# Mutating a minibinder against an anti-sigma factor antagonist

The target was an anti-sigma factor antagonist from Eubacteriales, or possibly one domain of it.

Target sequence: MLELQTIVKGTDRMIELIGELDIATVDKFKTSVEEARQGATALILNMEKLSFVDSTGVGGLLNVIKSLKNDNIDVKIRNLSAEVYEVFDLLGLPMLLGREVFEQRE

Starting binder sequence: SSREDLEREAIRIAENIARRRGYSEEEVEKKGKAALLLLRIMFFNGPDNFDIDPEAKYEGLTEEEREELEELYREIKKLIEEEQ

The predicted pose of the binder on its target:
């Protein structure tokens, strides 16, 4: 189960991901990003409440990030749990996506 | 299943790469588990979406770490392509 809450502030967007990102929920996630990106110059994926991600979910996340970057939308991932970050780090995702995407401060 | 065979081979590949590079057995085991996830990601999403750009700057990684990841990604991609 995945719940998504979008906060709009001018041209900034924050999407809160609550629950699990996997094969059952990845299409809902992609749809929410497509809606939120309209008119956006920046988009934050807040993962504080993301409890699980599988390979399909990671793939969907990567495709979304690449698409946003290709459209010159500043994408950030915030509040990634230590367990999920360890998985991302072992896969070299900060290397593939750019370290700035995984900014945890400010 | 064919995917289960690929998963075991991906783990073995990553463990061999890590052992050759001098990692501890604890680190070797962690890298094997990460390679299993990488195989699944590439298998379900297509391996062509996961290229490491040799000319990109990867701040925070040593040259050796970048080469390790490039080798891992290349070998897992090759494994999937040979079974397809």
């Amino acid at each position: 189960m995945l719940e998504l809450q979008t906060i709009v502030k001018g041209t900034d967007r924050m999407i809160e991901l609550i629950g699990e990102l996997d094969i059952a929920t990845v299409d809902k996630f992609k749809t929410s990003v497509e809606e939120a990106r309209q008119g956006a110059t920046a988009l934050i994926l807040n993962m504080e409440k993301l409890s699980f991600v599988d390979s399909t979910g990671v793939g969907g996340l990567l495709n979304v990030i690449k698409s946003l970057k290709n459209d010159n939308i500043d994408v950030k991932i915030r509040n990634l749990s230590a367990e999920v970050y360890e998985v991302f780090d072992l896969l070299g995702l900060p290397m593939l996506l750019g370290r700035e995407v995984f900014e945890q401060r400010e | 299943s064919s995917r289960e065979d690929l998963e075991r081979e991906a783990i073995r590949i990553a463990e061999n790469i890590a052992r050759r590079r001098g990692y501890s057995e604890e680190e070797v085991e962690k890298k094997g588990k990460a390679a299993l996830l990488l195989l699944r990601i590439m298998f379900f999403n297509g391996p062509d979406n996961f290229d490491i750009d040799p000319e990109a700057k990867y701040e925070g990684l040593t040259e050796e770490e970048r080469e390790e990841l490039e080798e891992l990604y290349r070998e897992i991609k090759k494994l999937i392509e040979e079974e397809q």

All structures and binding effects here were computed, not measured, and may be mistaken.

## Binder helix 2 and the adjoining loop

Round 1 introduced N45L in helix 2, where the binder's asparagine lay against target G59. With this variant adopted, the binder was predicted to hold the target more loosely, so the starting design remained the parent sequence. No reliable bound structure emerged. Leucine is similar in size to asparagine but cannot form side-chain hydrogen bonds, which may have mattered in these surroundings.

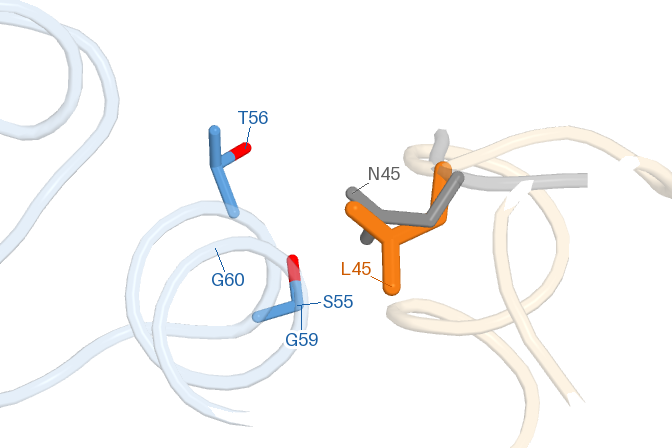
N45L overlaid on the parent's pose near target S55, T56, G59 and G60, with the old side chain gray, the new one orange and target residues blue. Throughout, dashed lines are the polar contacts of just the one model drawn; the discussion ignores those that don't recur across predictions.

Round 2 made F50N, replacing a loop phenylalanine that rested on target L62. When the binder carried this mutation, its predicted affinity fell, and the parent sequence was kept. The variant could not be placed with confidence. A small polar amide was probably a poor substitute for an aromatic ring covering a leucine.

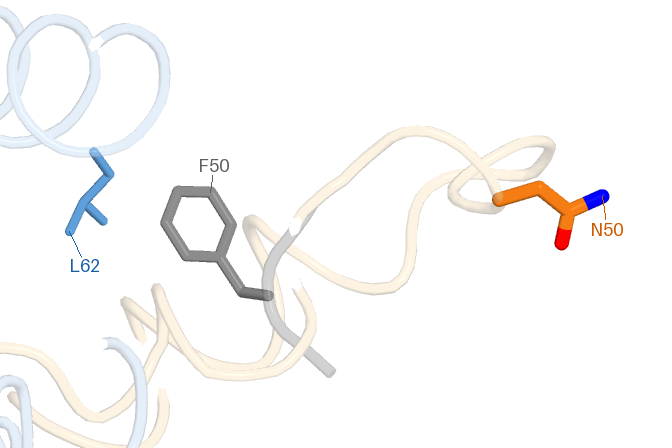
F50N overlaid on the parent's pose beside target L62.

Round 3 tested E27K at a helix 2 position with no lasting target contact. In the calculation, E27K appeared to boost binding, and it entered the parent sequence. The lysine only grazed target L90, but binder K31 now packed on L90 and binder N45 formed a hydrogen bond to target N63. Reversing the charge may have suited the acidic stretch of the target around E86 and D89.

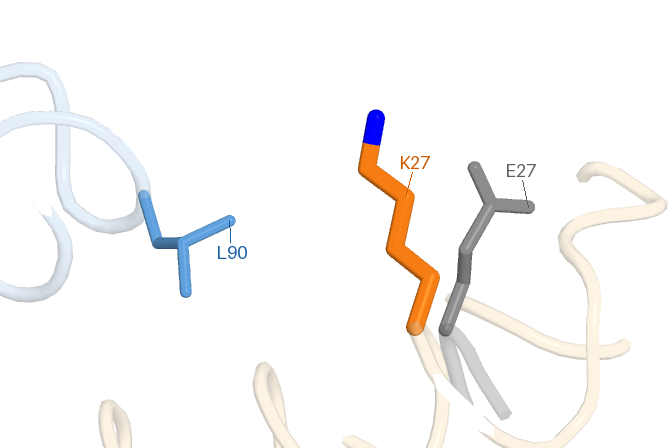
E27K beside target L90.

Round 4 combined A35W+I41T+D51M. Binder I41 had packed against target V58, G59 and L62, while A35 brushed target L91 and D51 brushed target L96. With these mutations, modelled binding was far looser, and the variant was discarded. It had no dependable pose. Threonine may have been too small and polar to replace I41, or the tryptophan too bulky, but the effects could not be separated.

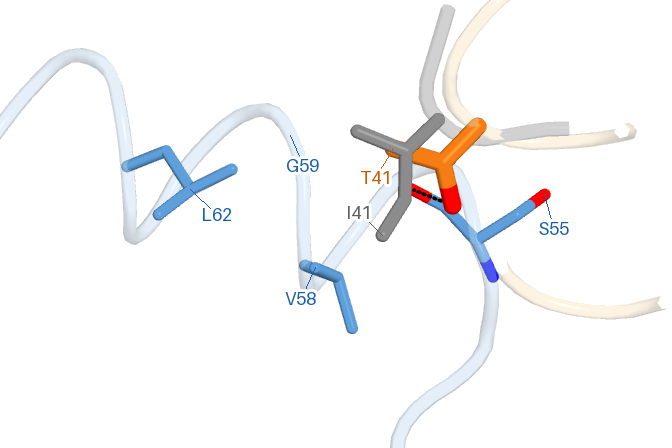
I41T with target S55, V58, G59 and L62.

Round 5 made D51E+I52L+E65S. In the binder's loop, D51 lightly touched target L96 and I52 packed against it, while E65 in helix 3 had no steady contact. Predicted affinity rose, and all three mutations were carried forward. Binder E51 and S65 added no contacts, but L52 reached target M95 as well as L96. Binder F50 also gained L96, and the backbone of binder D53 hydrogen-bonded to that of M95, although some helix 2 contacts were lost. A better-seated loop was a plausible cause, without any one mutation earning the credit.

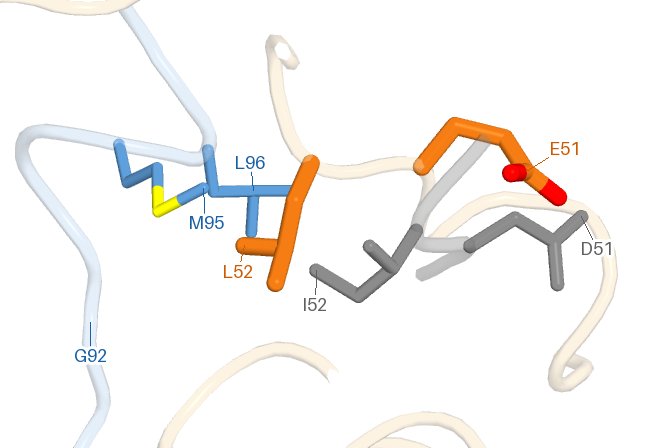
I52L and D51E near target G92, M95 and L96.

Round 6 tried K31E+F50H+K57R. Binder K31 had lain on target L90, F50 had covered target L62 and L96, and K57 had skimmed target R99. The set appeared to compromise modelled binding severely and was dropped. No trustworthy complex was obtained. As in round 2, a more polar residue at position 50 probably suited the leucines poorly, and E31 may have added repulsion from the target's nearby acidic residues.

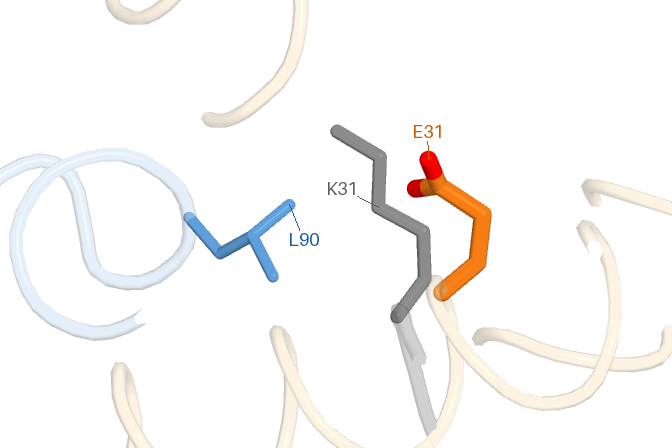
K31E overlaid on the parent's pose beside target L90.

Round 7 introduced L37H+L38A+E51V. Binder L37 had packed on target S55 and L38 on target L91, while E51 just reached target L96. The resulting binder was predicted to bind much more loosely, and the parent sequence stood. Its position on the target was uncertain. Exchanging adjacent leucines for a polar ring and a methyl group probably stripped hydrophobic surface from the binding face of helix 2.

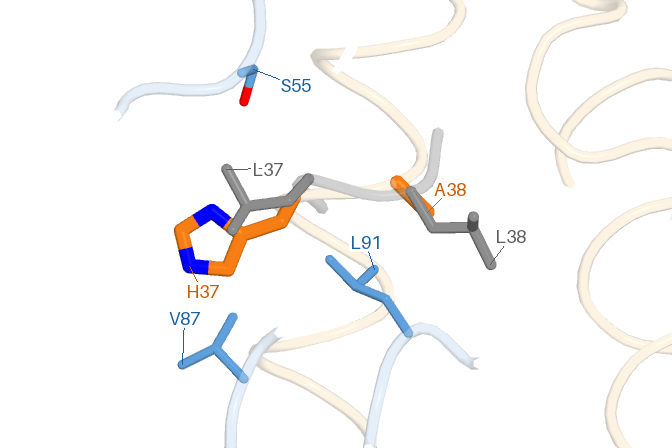
L37H and L38A near target S55, V87 and L91.

## The surface around target M95

Round 8 made L69M in helix 3, where the binder's leucine met target G92 and M95. With methionine in place, computed affinity rose, and the variant became the parent sequence. Binder M69 kept those contacts and extended to target L91. Binder I41 also gained L91 and binder L61 gained M95, while binder L37 and E70 lost packing on target S55 and M95, respectively. The longer, unbranched side chain probably adapted better to this nonpolar surface.

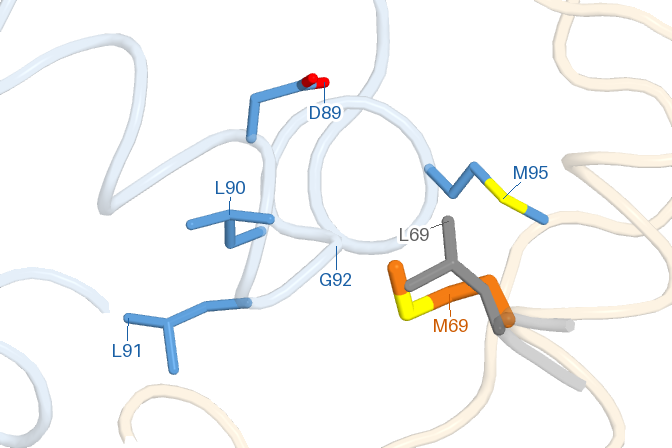
L69M among target D89, L90, L91, G92 and M95.

Round 9 combined L37N+A56G+R66H. Binder L37 was by then only lightly touching target S55, V87 and L91, while A56 and R66 both lay against target M95. In the model, the combination appeared to weaken binding greatly, and it was rejected. No convincing pose remained. Each mutation removed aliphatic surface from a contact, and glycine may also have loosened the loop.

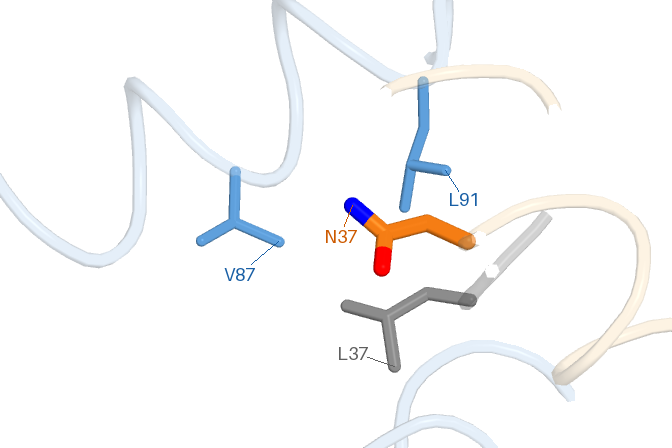
L37N near target V87 and L91.

Round 10 tested A56V+E59L+E70D. Binder A56 packed on target M95, whereas E59 and E70 made only glancing contact with target Q104 and M95, respectively. Once these mutations were made, predicted binding was far weaker, so none was kept. The complex could not be modelled reliably. Together with round 9, this hinted that position 56 needed alanine's particular size, although neither round changed it alone.

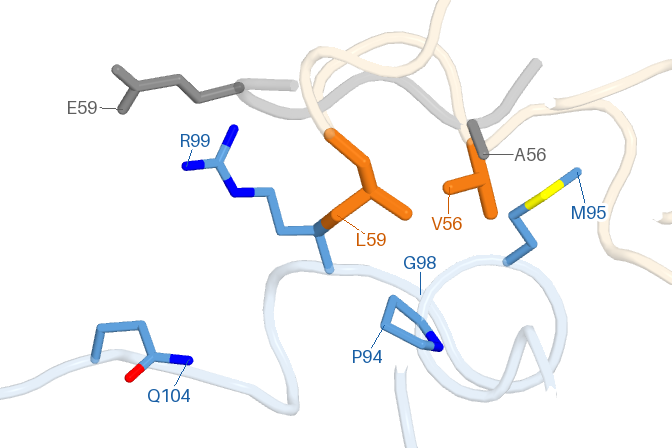
A56V and E59L near target P94, M95, G98, R99 and Q104.

Round 11 made Y58P, removing a loop tyrosine that spread across target P94, M95 and R99. When the binder carried the proline, its expected affinity fell, and the parent sequence was retained. Binder P58 packed only on P94. In this background, the small ring apparently could not make up for the surface that tyrosine had covered.

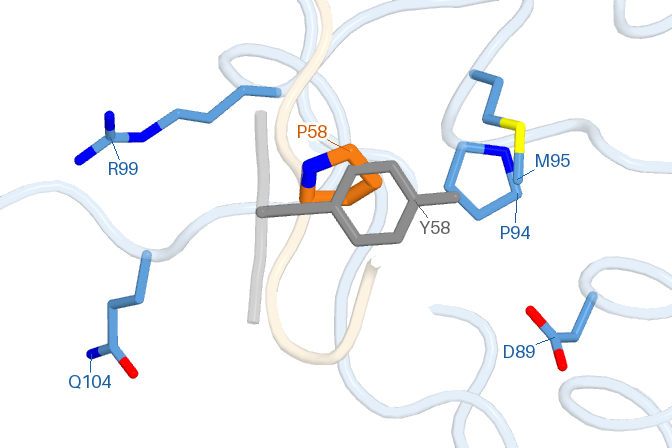
Y58P near target D89, P94, M95, R99 and Q104.

## The helix 2 face and the middle of the loop

Round 12 introduced A34G, where the binder's alanine sat against target L90. The mutation appeared neutral for predicted binding and was not adopted. The glycine only brushed target L90 and L91; binder L38 gained packing on L91, and binder Y58 lost target R99. The methyl group evidently contributed little, or the slight repacking compensated for its loss.

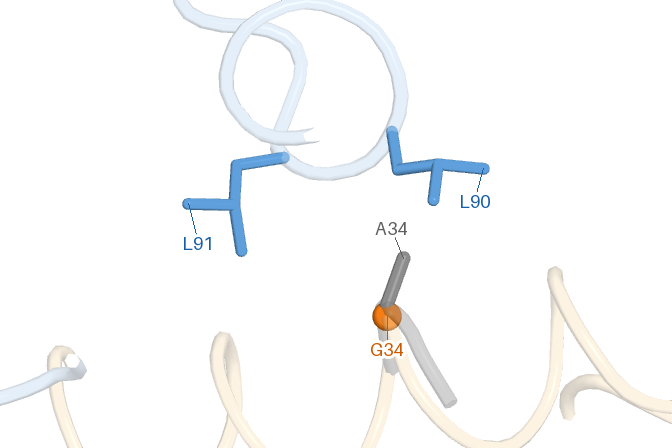
A34G beside target L90 and L91.

Round 13 combined L37M+N45L+Y58P. Binder L37 had grazed target S55, V87 and L91, N45 had grazed target G59 and N63, and Y58 had packed on target P94, M95 and R99. With the trio in place, the binder was predicted to bind more tightly, and it became the parent sequence. Binder M37 packed on target D54, S55, V87 and L91, and L45 on target G59, L62 and N63, while P58 had no steady contact.

Both N45L and Y58P had lowered predicted affinity as single mutations in earlier parents. Methionine's reach may have seated helix 2 so that leucine now fitted at position 45, but L37M was never tested alone. The effect of a mutation could therefore depend on the sequence around it.

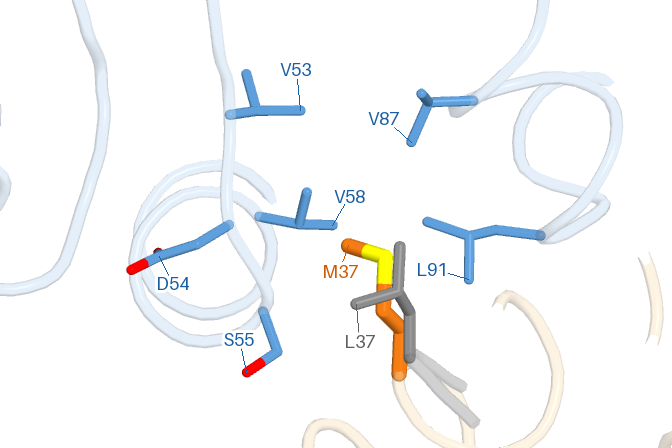
L37M among target V53, D54, S55, V58, V87 and L91.

Round 14 made F44E+E55D+L61Y. Binder F44 had rested on target G59 and L61 on target M95, while E55 had no regular partner. Computed affinity rose, and all three joined the parent sequence. Binder E44 only skimmed target T56, and D55 remained out of contact. Binder Y61 kept M95 and added a hydrogen bond involving the backbone with target R105, while binder P58 settled onto M95. Firmer anchoring of the loop may have explained the gain, though the contributions were not isolated.

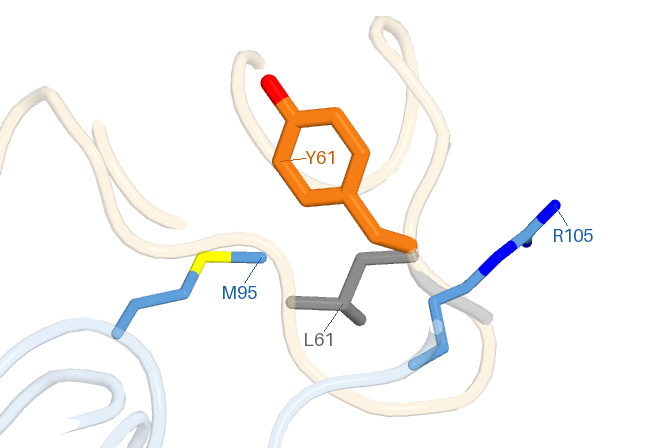
L61Y with target M95 and R105.

## From the target's C-terminus to the helix 2 contacts

Round 15 tested K57R. The binder's lysine had made backbone hydrogen bonds with target Q104 and R105. The mutation appeared to leave modelled binding about the same, and lysine was kept. Arginine preserved the bond to Q104 but not that to R105, and binder R66 slipped off target M95. Contacts made through the backbone probably cared little which basic side chain was attached, which also made K57R an unlikely culprit in round 6.

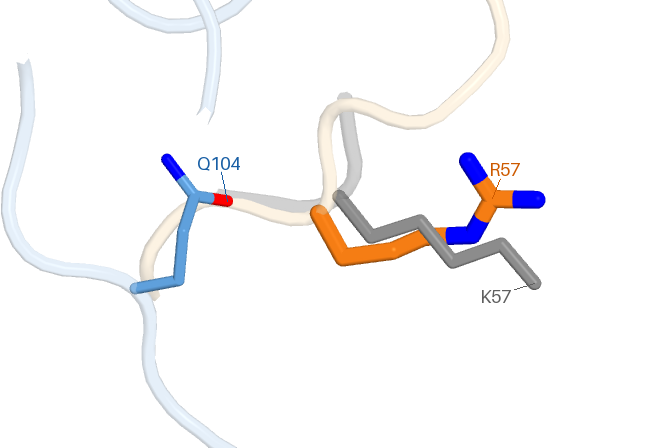
K57R beside target Q104.

Round 16 introduced M37Q+I41G+P58Q. Binder M37 had covered target D54, S55, V87 and L91, I41 had packed on target S55, V58 and L91, and P58 had lain on target P94 and M95. This variant was predicted to bind far more loosely and was set aside. No credible pose was found. A polar amide at position 37 and no side chain at 41 probably hollowed out the hydrophobic center of the interface, echoing rounds 4, 7 and 9.

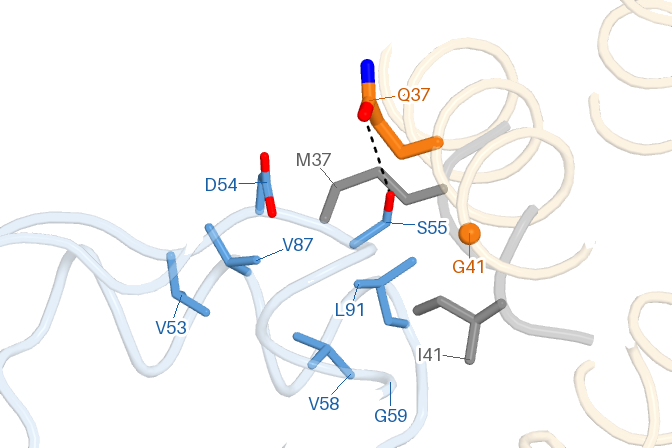
M37Q and I41G near target V53, D54, S55, V58, G59, V87 and L91.

Round 17 made K30V, replacing a binder lysine that formed a salt bridge with target E86. With valine there, predicted affinity held roughly steady, and the parent sequence was unchanged. The valine packed on target L90, while binder K27 took over the salt bridge. This lysine, one helical turn away, probably made K30 dispensable.

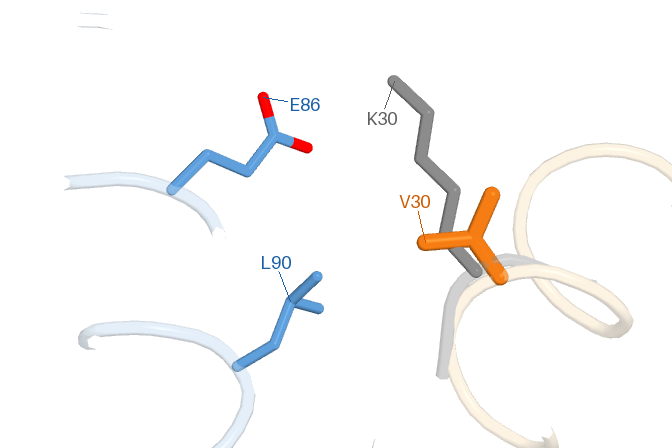
K30V near target E86 and L90.

Round 18 tested L45S, where the binder's leucine packed on target G59 and L62. In the calculation, L45S appeared to compromise binding, so leucine stayed. Serine only brushed target G59 and N63. Binder E44 gained packing and a hydrogen bond with target T56, but binder N49 lost its hydrogen bond to target K66, and binder D53 lost its hold on target M95 and G98. In this background, leucine's bulk seemed to help position the following loop.

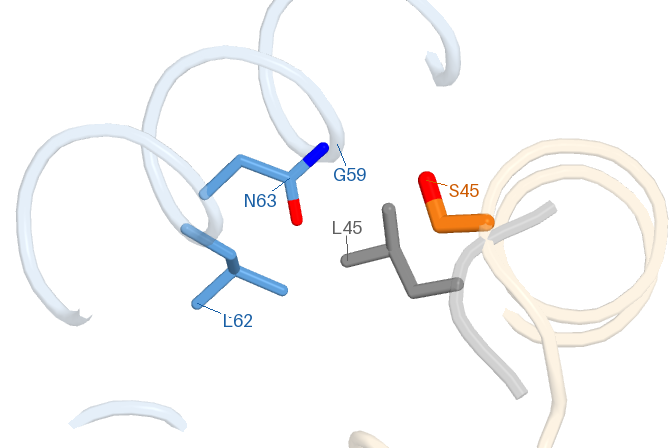
L45S near target G59, L62 and N63.

## The interface as a whole

The best design was the parent sequence established in round 14. It was predicted to bind far better than the starting design, with a confidently modelled interface, and carried E27K+L37M+F44E+N45L+D51E+I52L+E55D+Y58P+L61Y+E65S+L69M.

Final binder sequence: SSREDLEREAIRIAENIARRRGYSEEKVEKKGKAALMLLRIMFELGPDNFELDPDAKPEGYTEESREEMEELYREIKKLIEEEQ

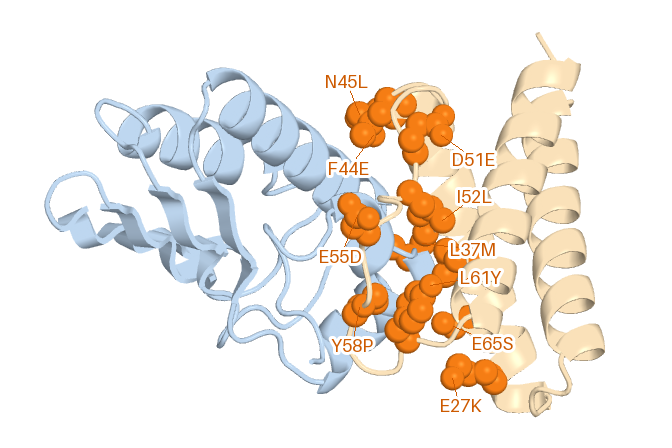
The final complex, with the target pale blue, the binder pale orange and side chains that differ from the start shown as orange spheres.

The predictions favored hydrophobic coverage of two neighboring target surfaces. On the first, formed by target S55, V58, G59, L62, V87 and L91, they favored sizeable aliphatic side chains from binder helix 2: M37, I41 and, in the later background, L45. On the second, around target M95 and L96, the favored arrangement had aromatic F50 bridging to target L62, with L52, a small A56, P58, Y61, the long R66 and a flexible M69 gathered around M95.

Polar contacts bordered these surfaces. The favored design placed lysine near target E86, at binder position 30 or 27, and had hydrogen bonds from binder N49 to target K66, D53 to target M95, Y73 to target L91, and K57 and Y61 to the target's C-terminus. Binder positions 30, 34 and 57 tolerated the single mutations tried.

The predictions argued against polar residues at binder position 50 and serine at 45. From combined mutations, and so less certainly, they also disfavored polar residues at 37, smaller ones at 38 or 41, an acid at 31, and either glycine or valine at 56.